# An antibody Fv against a Chloroflexota MoaD/ThiS family protein

## The starting design and how it sits

The starting design is an antibody Fv whose heavy and light chains meet a patch of helix, strand and loop on a MoaD/ThiS family protein from Chloroflexota.

Target sequence: MRPLMSITVEAGGSLKARIVPHLTLKDVPTVGQAIERLRLPPDVALIMLVNGRIAHWTTELQDGDVLQLLPTIGGGAISITTAR

Starting design: VH: DVQLQESGPSLVKPSQTLSLTCSVTGDYITDDQWSWIRKFPGNRLEYMGYVTYDNPPVYNPSLKSRISITRDTSKNQYYLDLNSVTTEDTATYYCANRYVEYWGQGTLVTVSA VL: DIVLTQSPATLSVTPGNSVSLSCRASQSVESFLHWYQQKSHESPRLLIKYASYLESGIPSRFRGRGRGTRFRLSINSVETEDFGMYFCQQDFPLILTFGGGTKLEIK

Predicted starting complex, target first:
């Protein structure tokens, strides 16, 4: 069994209703893989940050990273269905 | 490819602890969150709670003082302990991932003197 | 707890006819509402996620719609394999709840 990397997810807005504070995810090499484990609706629009920096679906994650997810209103966010 | 299998006693006496095991194959238990669900006679389903890897478990408030969900990553198993059972705890118990995408076969547990 | 109320409790239908099942939530669950089928002696099976997204391998005669507090599951041209229990389930708060179910039976 290979060593497990670990990240922390910090959800904002309405996502706090279903994502515990400081959620730990293991063995998630990309932002997209982390989001898929959260089973969010395909049409939710998110701002995604890794360690405070804007991230994308394909952004690689390292041990100790903090992934922030902020649901948004309006057209400035990227839907997870169409995440680029 | 993910398979879940419940195991444990089918008969438990009132006031005892109901203890069940879920064995997971086709996934590592560290890669998801894992739950227990039960179905009472009369088809009512109740979500009992779930466990994550490093966060505290989340329990249904109606069971909070009686329920414990734990895991053993080396065995790829997780467990249900339900204390102080009564005949009202008679149900079919299912393991499932937290998001209820995969269900075990279910195991009937009868609580009877 | 968010209470999900399913109606009708029992729905009798002749194969080939279409049906619609209702699920109402006591407060908004946005689109975090899912549908399951359970046939006799089987475990429940996920049919539809997020109110309207058909799970892989589920026939296209199943269709879901709704948002907020009112949801429906439709089955066009019911087949004999469709008889059984249907449950809605919400996962908006941290603890999920299920509806009481609708039994779909042959008329």
């Amino acid at each position: 069994m290979r060593p497990l990397m670990s990240i922390t997810v910090e959800a904002g807005g309405s996502l706090k209703a279903r994502i515990v504070p400081h959620l730990t995810l293991k063995d998630v090499p990309t932002v997209g893989q982390a989001i898929e484990r959260l089973r969010l609706p395909p049409d939710v629009a998110l701002i995604m940050l890794v360690n405070g920096r804007i991230a994308h679906w394909t952004t690689e994650l390292q041990d100790g990273d903090v992934l922030q997810l902020l649901p948004t209103i309006g057209g400035g966010a990227i839907s997870i269905t169409t995440a680029r | 490819d993910v398979q879940l299998q419940e195991s444990g006693p089918s008969l438990v006496k009132p006031s005892q602890t109901l203890s069940l095991t879920c064995s997971v194959t086709g996934d590592y238990i560290t890669d998801d969150q894992w739950s227990w669900i039960r179905k009472f006679p009369g088809n009512r389903l109740e979500y009992m709670g779930y466990v994550t890897y490093d966060n505290p478990p989340v329990y249904n408030p109606s069971l909070k003082s009686r329920i414990s969900i734990t895991r053993d990553t080396s065995k790829n198993q997780y467990y249900l302990d339900l204390n102080s059972v009564t005949t009202e705890d008679t149900a079919t118990y299912y393991c499932a991932n937290r998001y209820v995408e995969y269900w075990g076969q279910g195991t009937l547990v009868t609580v009877s003197a | 707890d968010i209470v999900l109320t399913q109606s009708p409790a029992t729905l009798s239908v002749t194969p080939g006819n279409s049906v619609s099942l209702s699920c109402r939530a006591s407060q908004s669950v946005e689109s975090f509402l899912h549908w399951y089928q359970q046939k006799s002696h089987e475990s429940p099976r996920l049919l539809i996620k997020y109110a309207s997204y058909l799970e892989s391998g589920i026939p296209s005669r199943f269709r879901g719609r709704g948002r907020g507090t009112r949801f429906r599951l439709s089955i066009n041209s019911v087949e004999t394999e469709d008889f059984g229990m249907y449950f809605c389930q919400q996962d908006f708060p941290l603890i999920l709840t299920f509806g009481g179910g609708t039994k779909l039976e042959i008329k």

Binder residues carry the prefix H: (heavy) or L: (light), and target residues have none. Numbering is sequential along each chain.

In CDR-H2, H:Asn55 lies against Val20 and Leu23 and hydrogen-bonds to the backbone of His22 and Thr24, while H:Asp54 forms a salt bridge with Lys26. H:Asp31 pairs with Arg37, close to the like-charged Asp27. H:Asp32, H:Tyr99 and H:Glu101 gather around Arg39, and H:Arg98 bonds to the backbone of Arg18.

On the light chain, L:Asp91 pairs with Arg18, L:Leu94 runs along Ala17 to Val20, and L:Phe32, L:Tyr50 and L:Tyr53 cover the loop around Pro41.

All structures and outcomes here are computed rather than measured, with each effect judged by comparing the scores of predicted interfaces. Every trial edits the current lead, and its edits are carried forward only if it scores above that lead.

## CDR-H2, CDR-H3 and the light-chain aromatics

Trial 1, H:Asn55Ile + L:Glu30Tyr, scores below the starting design. Isoleucine lacks the amide of asparagine, and the bonds to the His22 and Thr24 backbone disappear, leaving faint contact with Val20 and Leu23. L:Tyr30 reaches Ser14, Ile73 and Ile78, where glutamate only grazed Ser14. However, the pose shifts and the H:Asp31 salt bridge to Arg37 breaks.

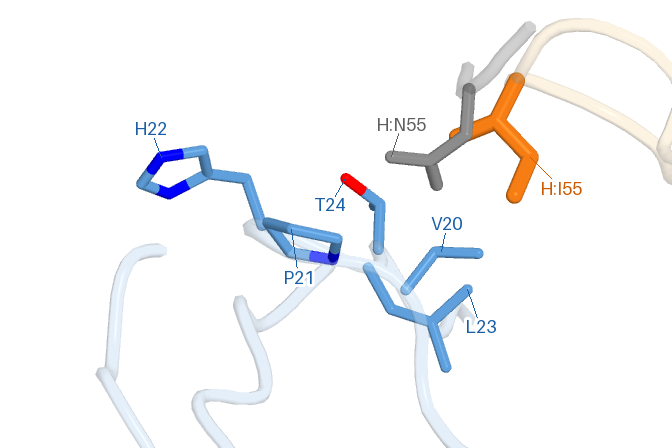
H:Asn55Ile beside target residues Val20 to Thr24, with the old side chain in gray, the new one in orange and the target's residues in blue. In every panel, a dashed line is a polar contact in that particular model; some don't hold up in repeat predictions, and the text doesn't count them.

In trial 2, H:Tyr99Glu + L:Glu30Tyr is predicted to be very harmful. The complex has no reliable pose from which to read contacts. Since trial 1 shares the light-chain edit and falls less far, suspicion rests on the loss of the CDR-H3 ring that lay against Leu38 and Arg39.

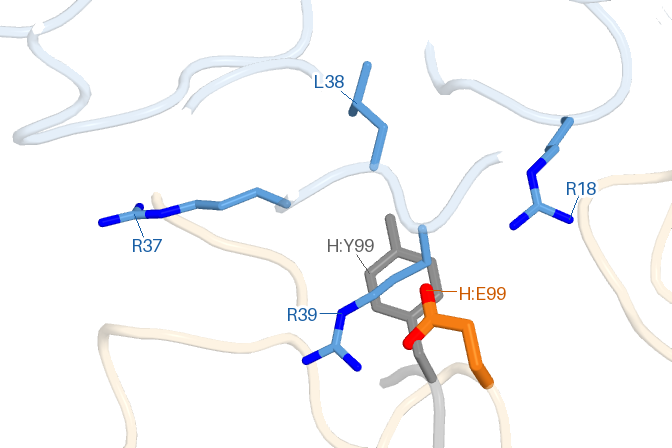
H:Tyr99Glu with Arg18, Arg37, Leu38 and Arg39.

Trial 3 combines H:Tyr28Trp + H:Asn55Trp + L:Tyr53Asp and scores far below the current lead, again without a dependable pose. H:Tyr28 had no stable contact to lose. The other edits put a bulky ring in place of the backbone-bonding amide and remove the light-chain ring resting on Pro42, and either could matter.

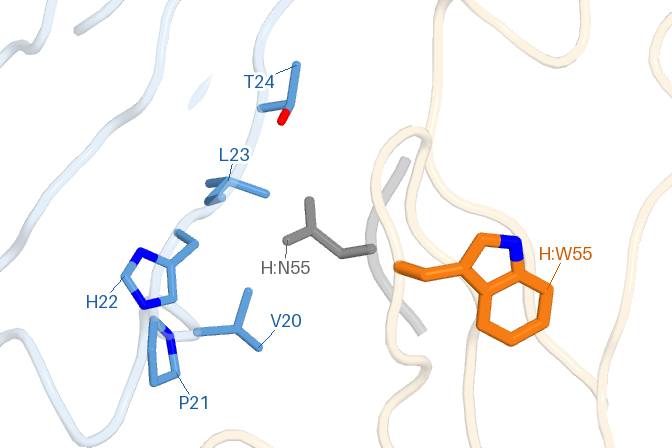
H:Asn55Trp beside the stretch from Val20 to Thr24.

H:Asn55Ile + L:Phe32Leu, trial 4, is predicted to be harmful. The placement on the target is uncertain, so new contacts cannot explain the result. Besides the asparagine amide, this design gives up the flat ring that lay against Arg18 and Pro41.

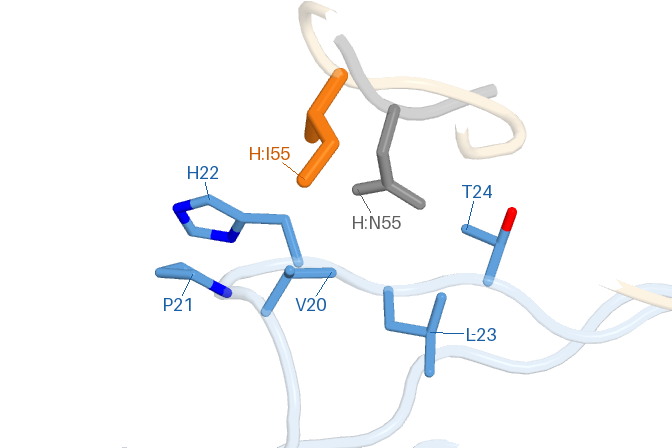
H:Asn55Ile with Val20, Pro21, His22, Leu23 and Thr24.

## CDR-H2, CDR-L3 and their neighbours

Trial 5, H:Tyr53Trp + L:Pro93Asn, scores above the starting design and becomes the current lead. Neither ring at H:53 holds a stable target contact. In CDR-L3, asparagine settles against Ala17, which proline only brushed, perhaps because the loop is less constrained. L:Phe32 picks up Leu40 and L:Tyr50 packs against Arg39, though the H:Asp31 salt bridge and some L:Leu94 packing go. Neither edit can be credited alone.

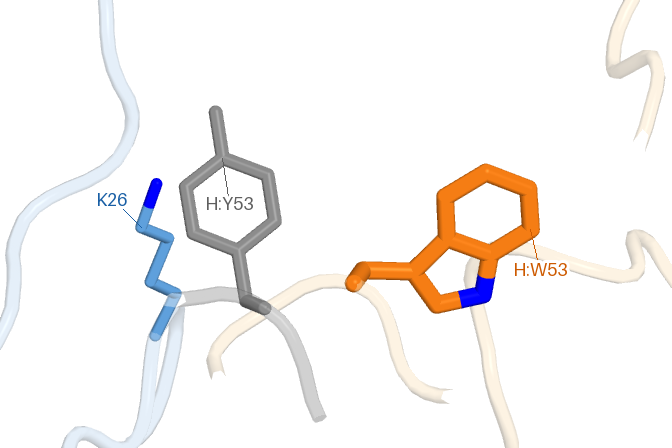
H:Tyr53Trp shown with Lys26.

For trial 6, H:Asp54Leu + H:Tyr99His, the prediction is strongly harmful. Leucine keeps contact with Thr24 but loses Lys26, whose positive charge suits an aspartate neighbour. Histidine still meets Arg39, as tyrosine did, so the direct contacts explain the size of the drop poorly. Across the interface, L:Glu30 loses a hydrogen bond to Ser14.

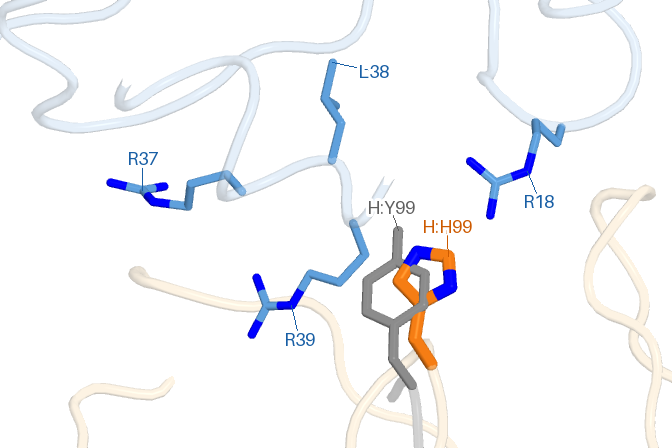
H:Tyr99His with Arg18 and the segment from Arg37 to Arg39.

Trial 7 makes H:Tyr50Asn + H:Thr52Pro + L:Phe92Lys, which is predicted to be helpful and gives the new current lead. The edited residues themselves touch little. H:50 stays out of stable contact, H:Pro52 just reaches Val20 and Leu23, and L:Lys92 skims Ala17 and Arg18 where phenylalanine lay against Ser14 and Ala17. The benefit may be indirect, as H:Asp31 regains its salt bridge to Arg37 and H:Trp53 now meets Thr24.

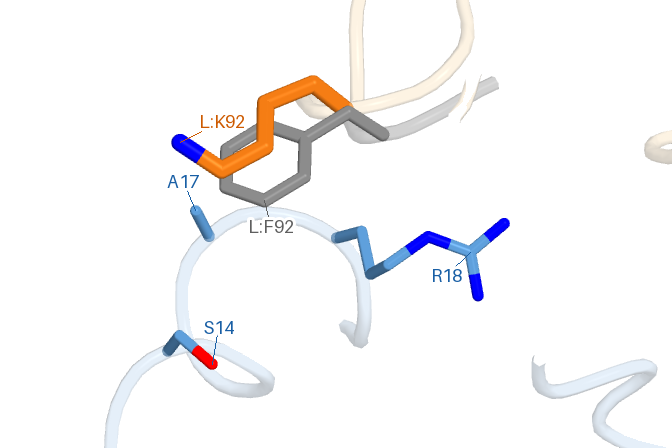
L:Phe92Lys with Ser14, Ala17 and Arg18.

## CDR-H3 and the loops around Arg18 and Arg39

With H:Arg98Ile + L:Lys49Ser, trial 8 scores far below the current lead. Arginine at H:98 sits near the like-charged Arg18 but hydrogen-bonds to its backbone, whereas isoleucine makes no lasting contact. The framework position L:49 is out of stable contact before and after. The lost bond plausibly matters more than any relief of repulsion.

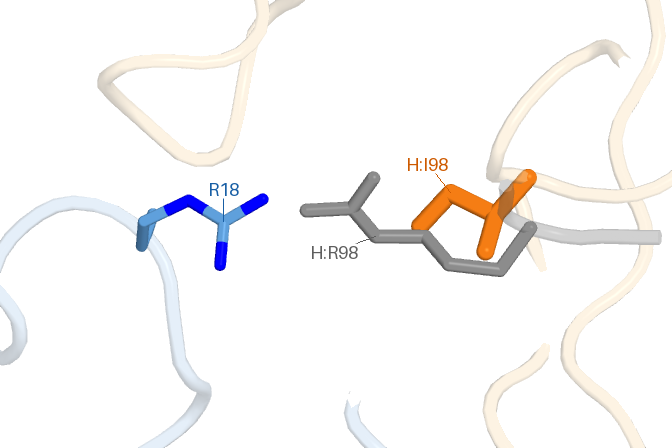
H:Arg98Ile shown with Arg18.

Trial 9, H:Asn55Tyr + H:Tyr99Pro, is predicted to do considerable harm. Tyrosine at H:55 covers Val20, His22 and Leu23, but trades the bonds to the His22 and Thr24 backbone for one to Pro21. Proline packs and bonds at Arg39 but loses Leu38, and H:Arg98 switches its bond from Arg18 to Arg39. The new bonds appear to be poor substitutes for the original arrangement.

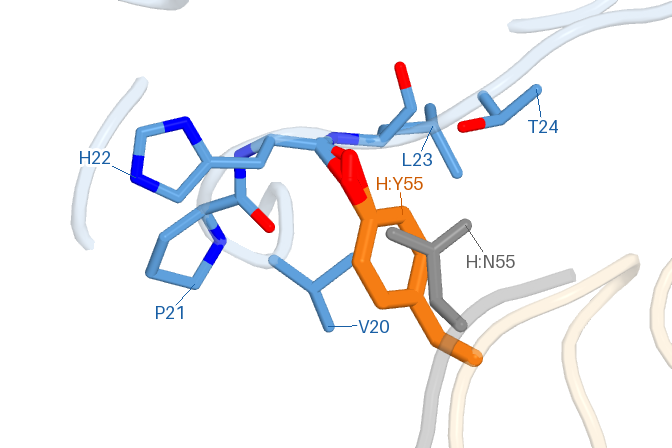
H:Asn55Tyr beside Val20 to Thr24.

H:Tyr99Arg + L:Phe32Tyr puts trial 10 far below the current lead. The new arginine loses Leu38 and brings a positive charge up against Arg39. L:Tyr32 keeps the contacts phenylalanine had with Arg18 and Pro41, which makes the heavy-chain edit the likelier cause.

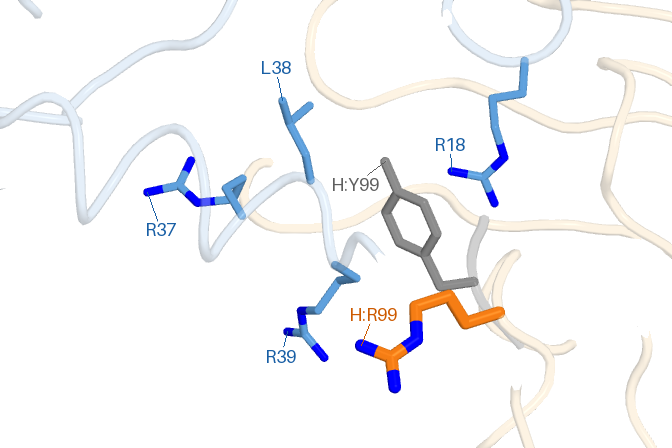
H:Tyr99Arg with Arg18, Arg37, Leu38 and Arg39.

In trial 11, H:Glu101Asp + L:Leu94Asp is predicted to be very harmful. The shorter acid at H:101 keeps the Arg39 salt bridge but no longer lies along that residue. L:Asp94 retains the backbone bond to Ala17 while losing leucine's packing against Arg18, Ile19 and Val20. A small charged group probably suits this partly greasy surface poorly.

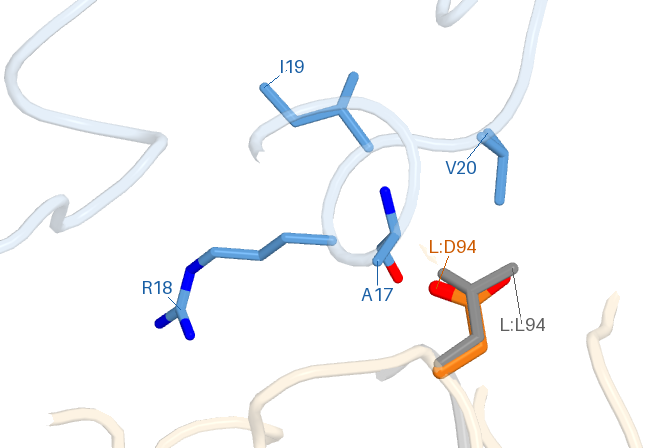
L:Leu94Asp with Ala17, Arg18, Ile19 and Val20.

## The heavy-chain loops along the strand and Arg37 to Arg39

Trial 12, H:Asp31Glu + H:Trp53Tyr, scores below the current lead. The longer acid still touches Arg37 but loses the salt bridge. Tyrosine at H:53 leaves tryptophan's partners Thr24 and Lys26 for Leu23, Leu25, Arg37 and Leu38, and bonds to the Arg37 backbone. Meanwhile H:Asn55 loses Val20 and its His22 bond, so the broader contact may come at the expense of the seating of CDR-H2.

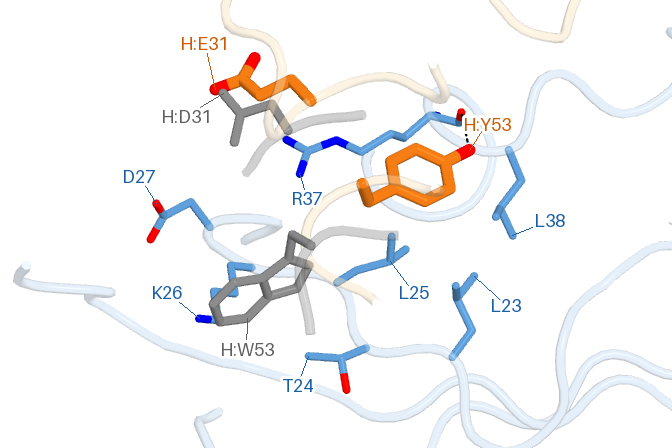
H:Trp53Tyr and H:Asp31Glu with Leu23 to Asp27, Arg37 and Leu38.

A large predicted loss follows H:Arg98Asp + H:Tyr99Gln in trial 13. An acid might seem a natural partner for Arg18, yet H:Asp98 only grazes Arg39, and the bond to the Arg18 backbone is gone. Glutamine packs and bonds at Arg39 without covering Leu38. H:Asp31 also lets go of Arg37.

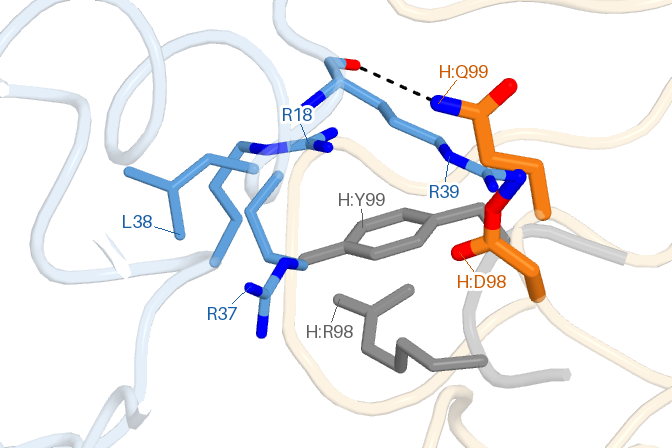
H:Tyr99Gln and H:Arg98Asp with Arg18 and Arg37 to Arg39.

Trial 14 introduces H:Asn55His + L:Phe32Val and scores far below the current lead. Histidine is polar but reproduces neither of asparagine's backbone bonds, keeping only Val20. Valine seems too short to cover Arg18 and Pro41 as the ring did. H:Arg98 loses its bond to Arg18 as well.

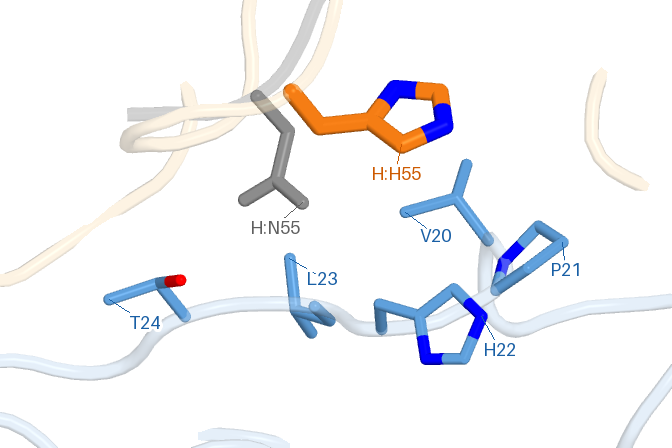
H:Asn55His beside Val20 to Thr24.

H:Asp31Glu + H:Glu101Ser, trial 15, is predicted to be harmful. This time H:Glu31 keeps the Arg37 salt bridge but loses the packing. Serine lacks both the charge and the reach of glutamate at H:101, so a close pairing with Arg39 dwindles to slight contact.

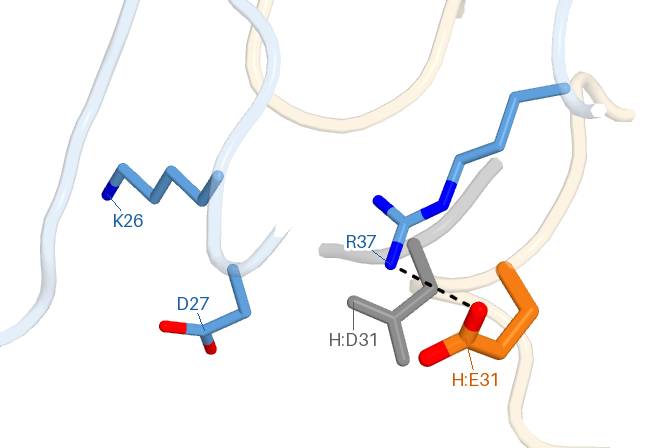
H:Asp31Glu with Lys26, Asp27 and Arg37.

Trial 16, H:Tyr99Ala + H:Tyr102His + L:Lys92Ile, scores far below the current lead. Alanine loses Leu38 and scarcely reaches Arg39, and H:102 loses its faint contact with Arg39. Isoleucine at L:92 skims Ala17 and Arg18 much as lysine did. The missing ring at H:99 is the most plausible cause.

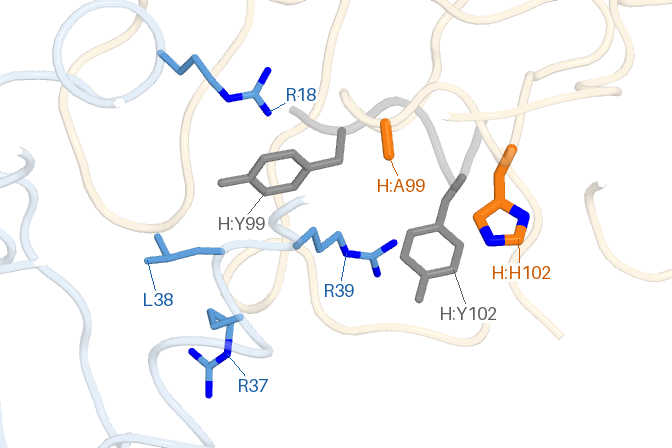
H:Tyr99Ala and H:Tyr102His with Arg18 and Arg37 to Arg39.

## CDR-H1 and the Asp27 edge

In trial 17, H:Asp31Tyr + H:Trp53Tyr scores above the current lead and replaces it. Tyrosine at H:31 gives up the Arg37 salt bridge but lies across Lys26, Asp27 and Arg37, and it hydrogen-bonds to Asp27, where aspartate faced a like charge. H:Tyr53 lines Leu23, Thr24 and Leu25 in place of tryptophan's Thr24 and Lys26. Trial 12 differs only in having glutamate at H:31, so with H:Tyr53 present, tyrosine is the better predicted fit of the two.

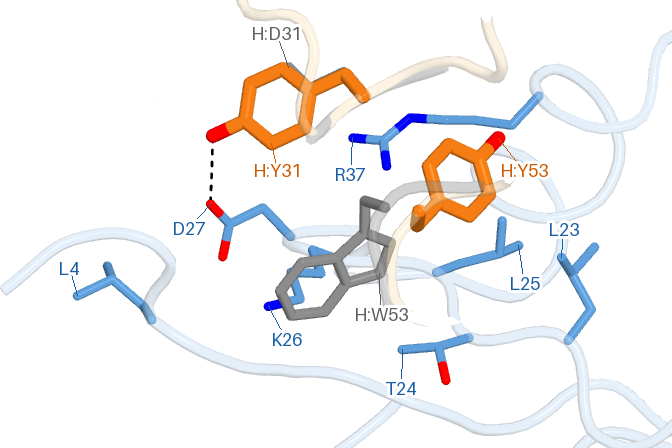
H:Trp53Tyr and H:Asp31Tyr with Leu4, Leu23 to Asp27, and Arg37.

Trial 18, H:Tyr31Ile + H:Asp32Ser, is predicted to be harmful. Isoleucine offers only a backbone bond to Arg37, losing the ring's packing and the Asp27 bond. Serine at H:32 drops the salt bridge to Arg39. The two losses cannot be separated, but merely removing acid from CDR-H1 does not appear to help.

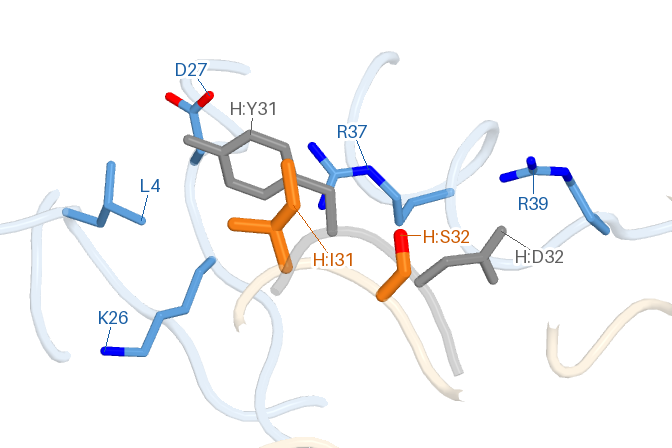
H:Tyr31Ile and H:Asp32Ser with Leu4, Lys26, Asp27, Arg37 and Arg39.

## The best design

The design from trial 17 is the best overall. It scores far above the start and has a confidently predicted interface. It carries H:Asp31Tyr + H:Tyr50Asn + H:Thr52Pro + L:Phe92Lys + L:Pro93Asn, with H:53 back at its original tyrosine.

Final design: VH: DVQLQESGPSLVKPSQTLSLTCSVTGDYITYDQWSWIRKFPGNRLEYMGNVPYDNPPVYNPSLKSRISITRDTSKNQYYLDLNSVTTEDTATYYCANRYVEYWGQGTLVTVSA VL: DIVLTQSPATLSVTPGNSVSLSCRASQSVESFLHWYQQKSHESPRLLIKYASYLESGIPSRFRGRGRGTRFRLSINSVETEDFGMYFCQQDKNLILTFGGGTKLEIK

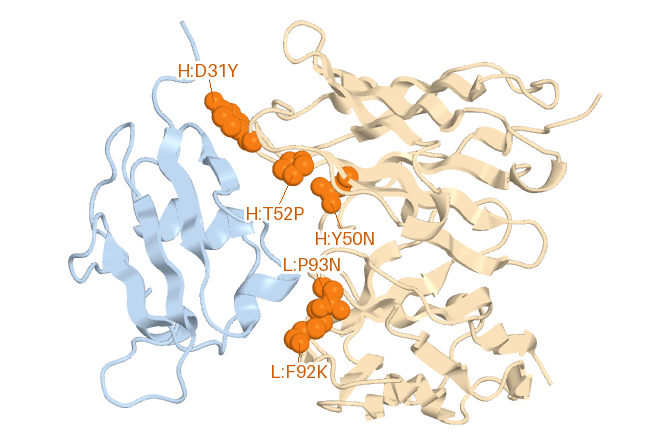
The whole final complex, with the target in pale blue, the binder in pale orange and side chains that differ from the start as orange spheres.

## What this target wants from a binder

Because the edits came in groups, these preferences are inferences. Along the strand, the predictions favor a small amide at H:55 that bonds to the His22 and Thr24 backbone, an acid at H:54 beside Lys26, and an aromatic ring at H:53. At H:31 they favor tyrosine, which can both cover Lys26 and Arg37 and bond to Asp27.

Around Arg39 they favor tyrosine at H:99, with aspartate at H:32 and glutamate at H:101 supplying countercharge. Around Arg18 they favor the backbone bond from H:Arg98, phenylalanine at L:32 and a hydrophobic leucine at L:94. The L:Asp91 salt bridge and the L:Tyr50 packing against Leu40 to Pro42 also belong to the final interface, though neither position is edited.

The predictions argue against branched or ring-bearing side chains at H:55, replacing H:Tyr99, and shrinking the side chains that cover Arg18, Val20 and the prolines. They also caution against choosing by charge alone: designs that remove H:Arg98 from beside Arg18 score far lower, while the best design gives up a salt bridge at H:31 for a ring that packs and hydrogen-bonds.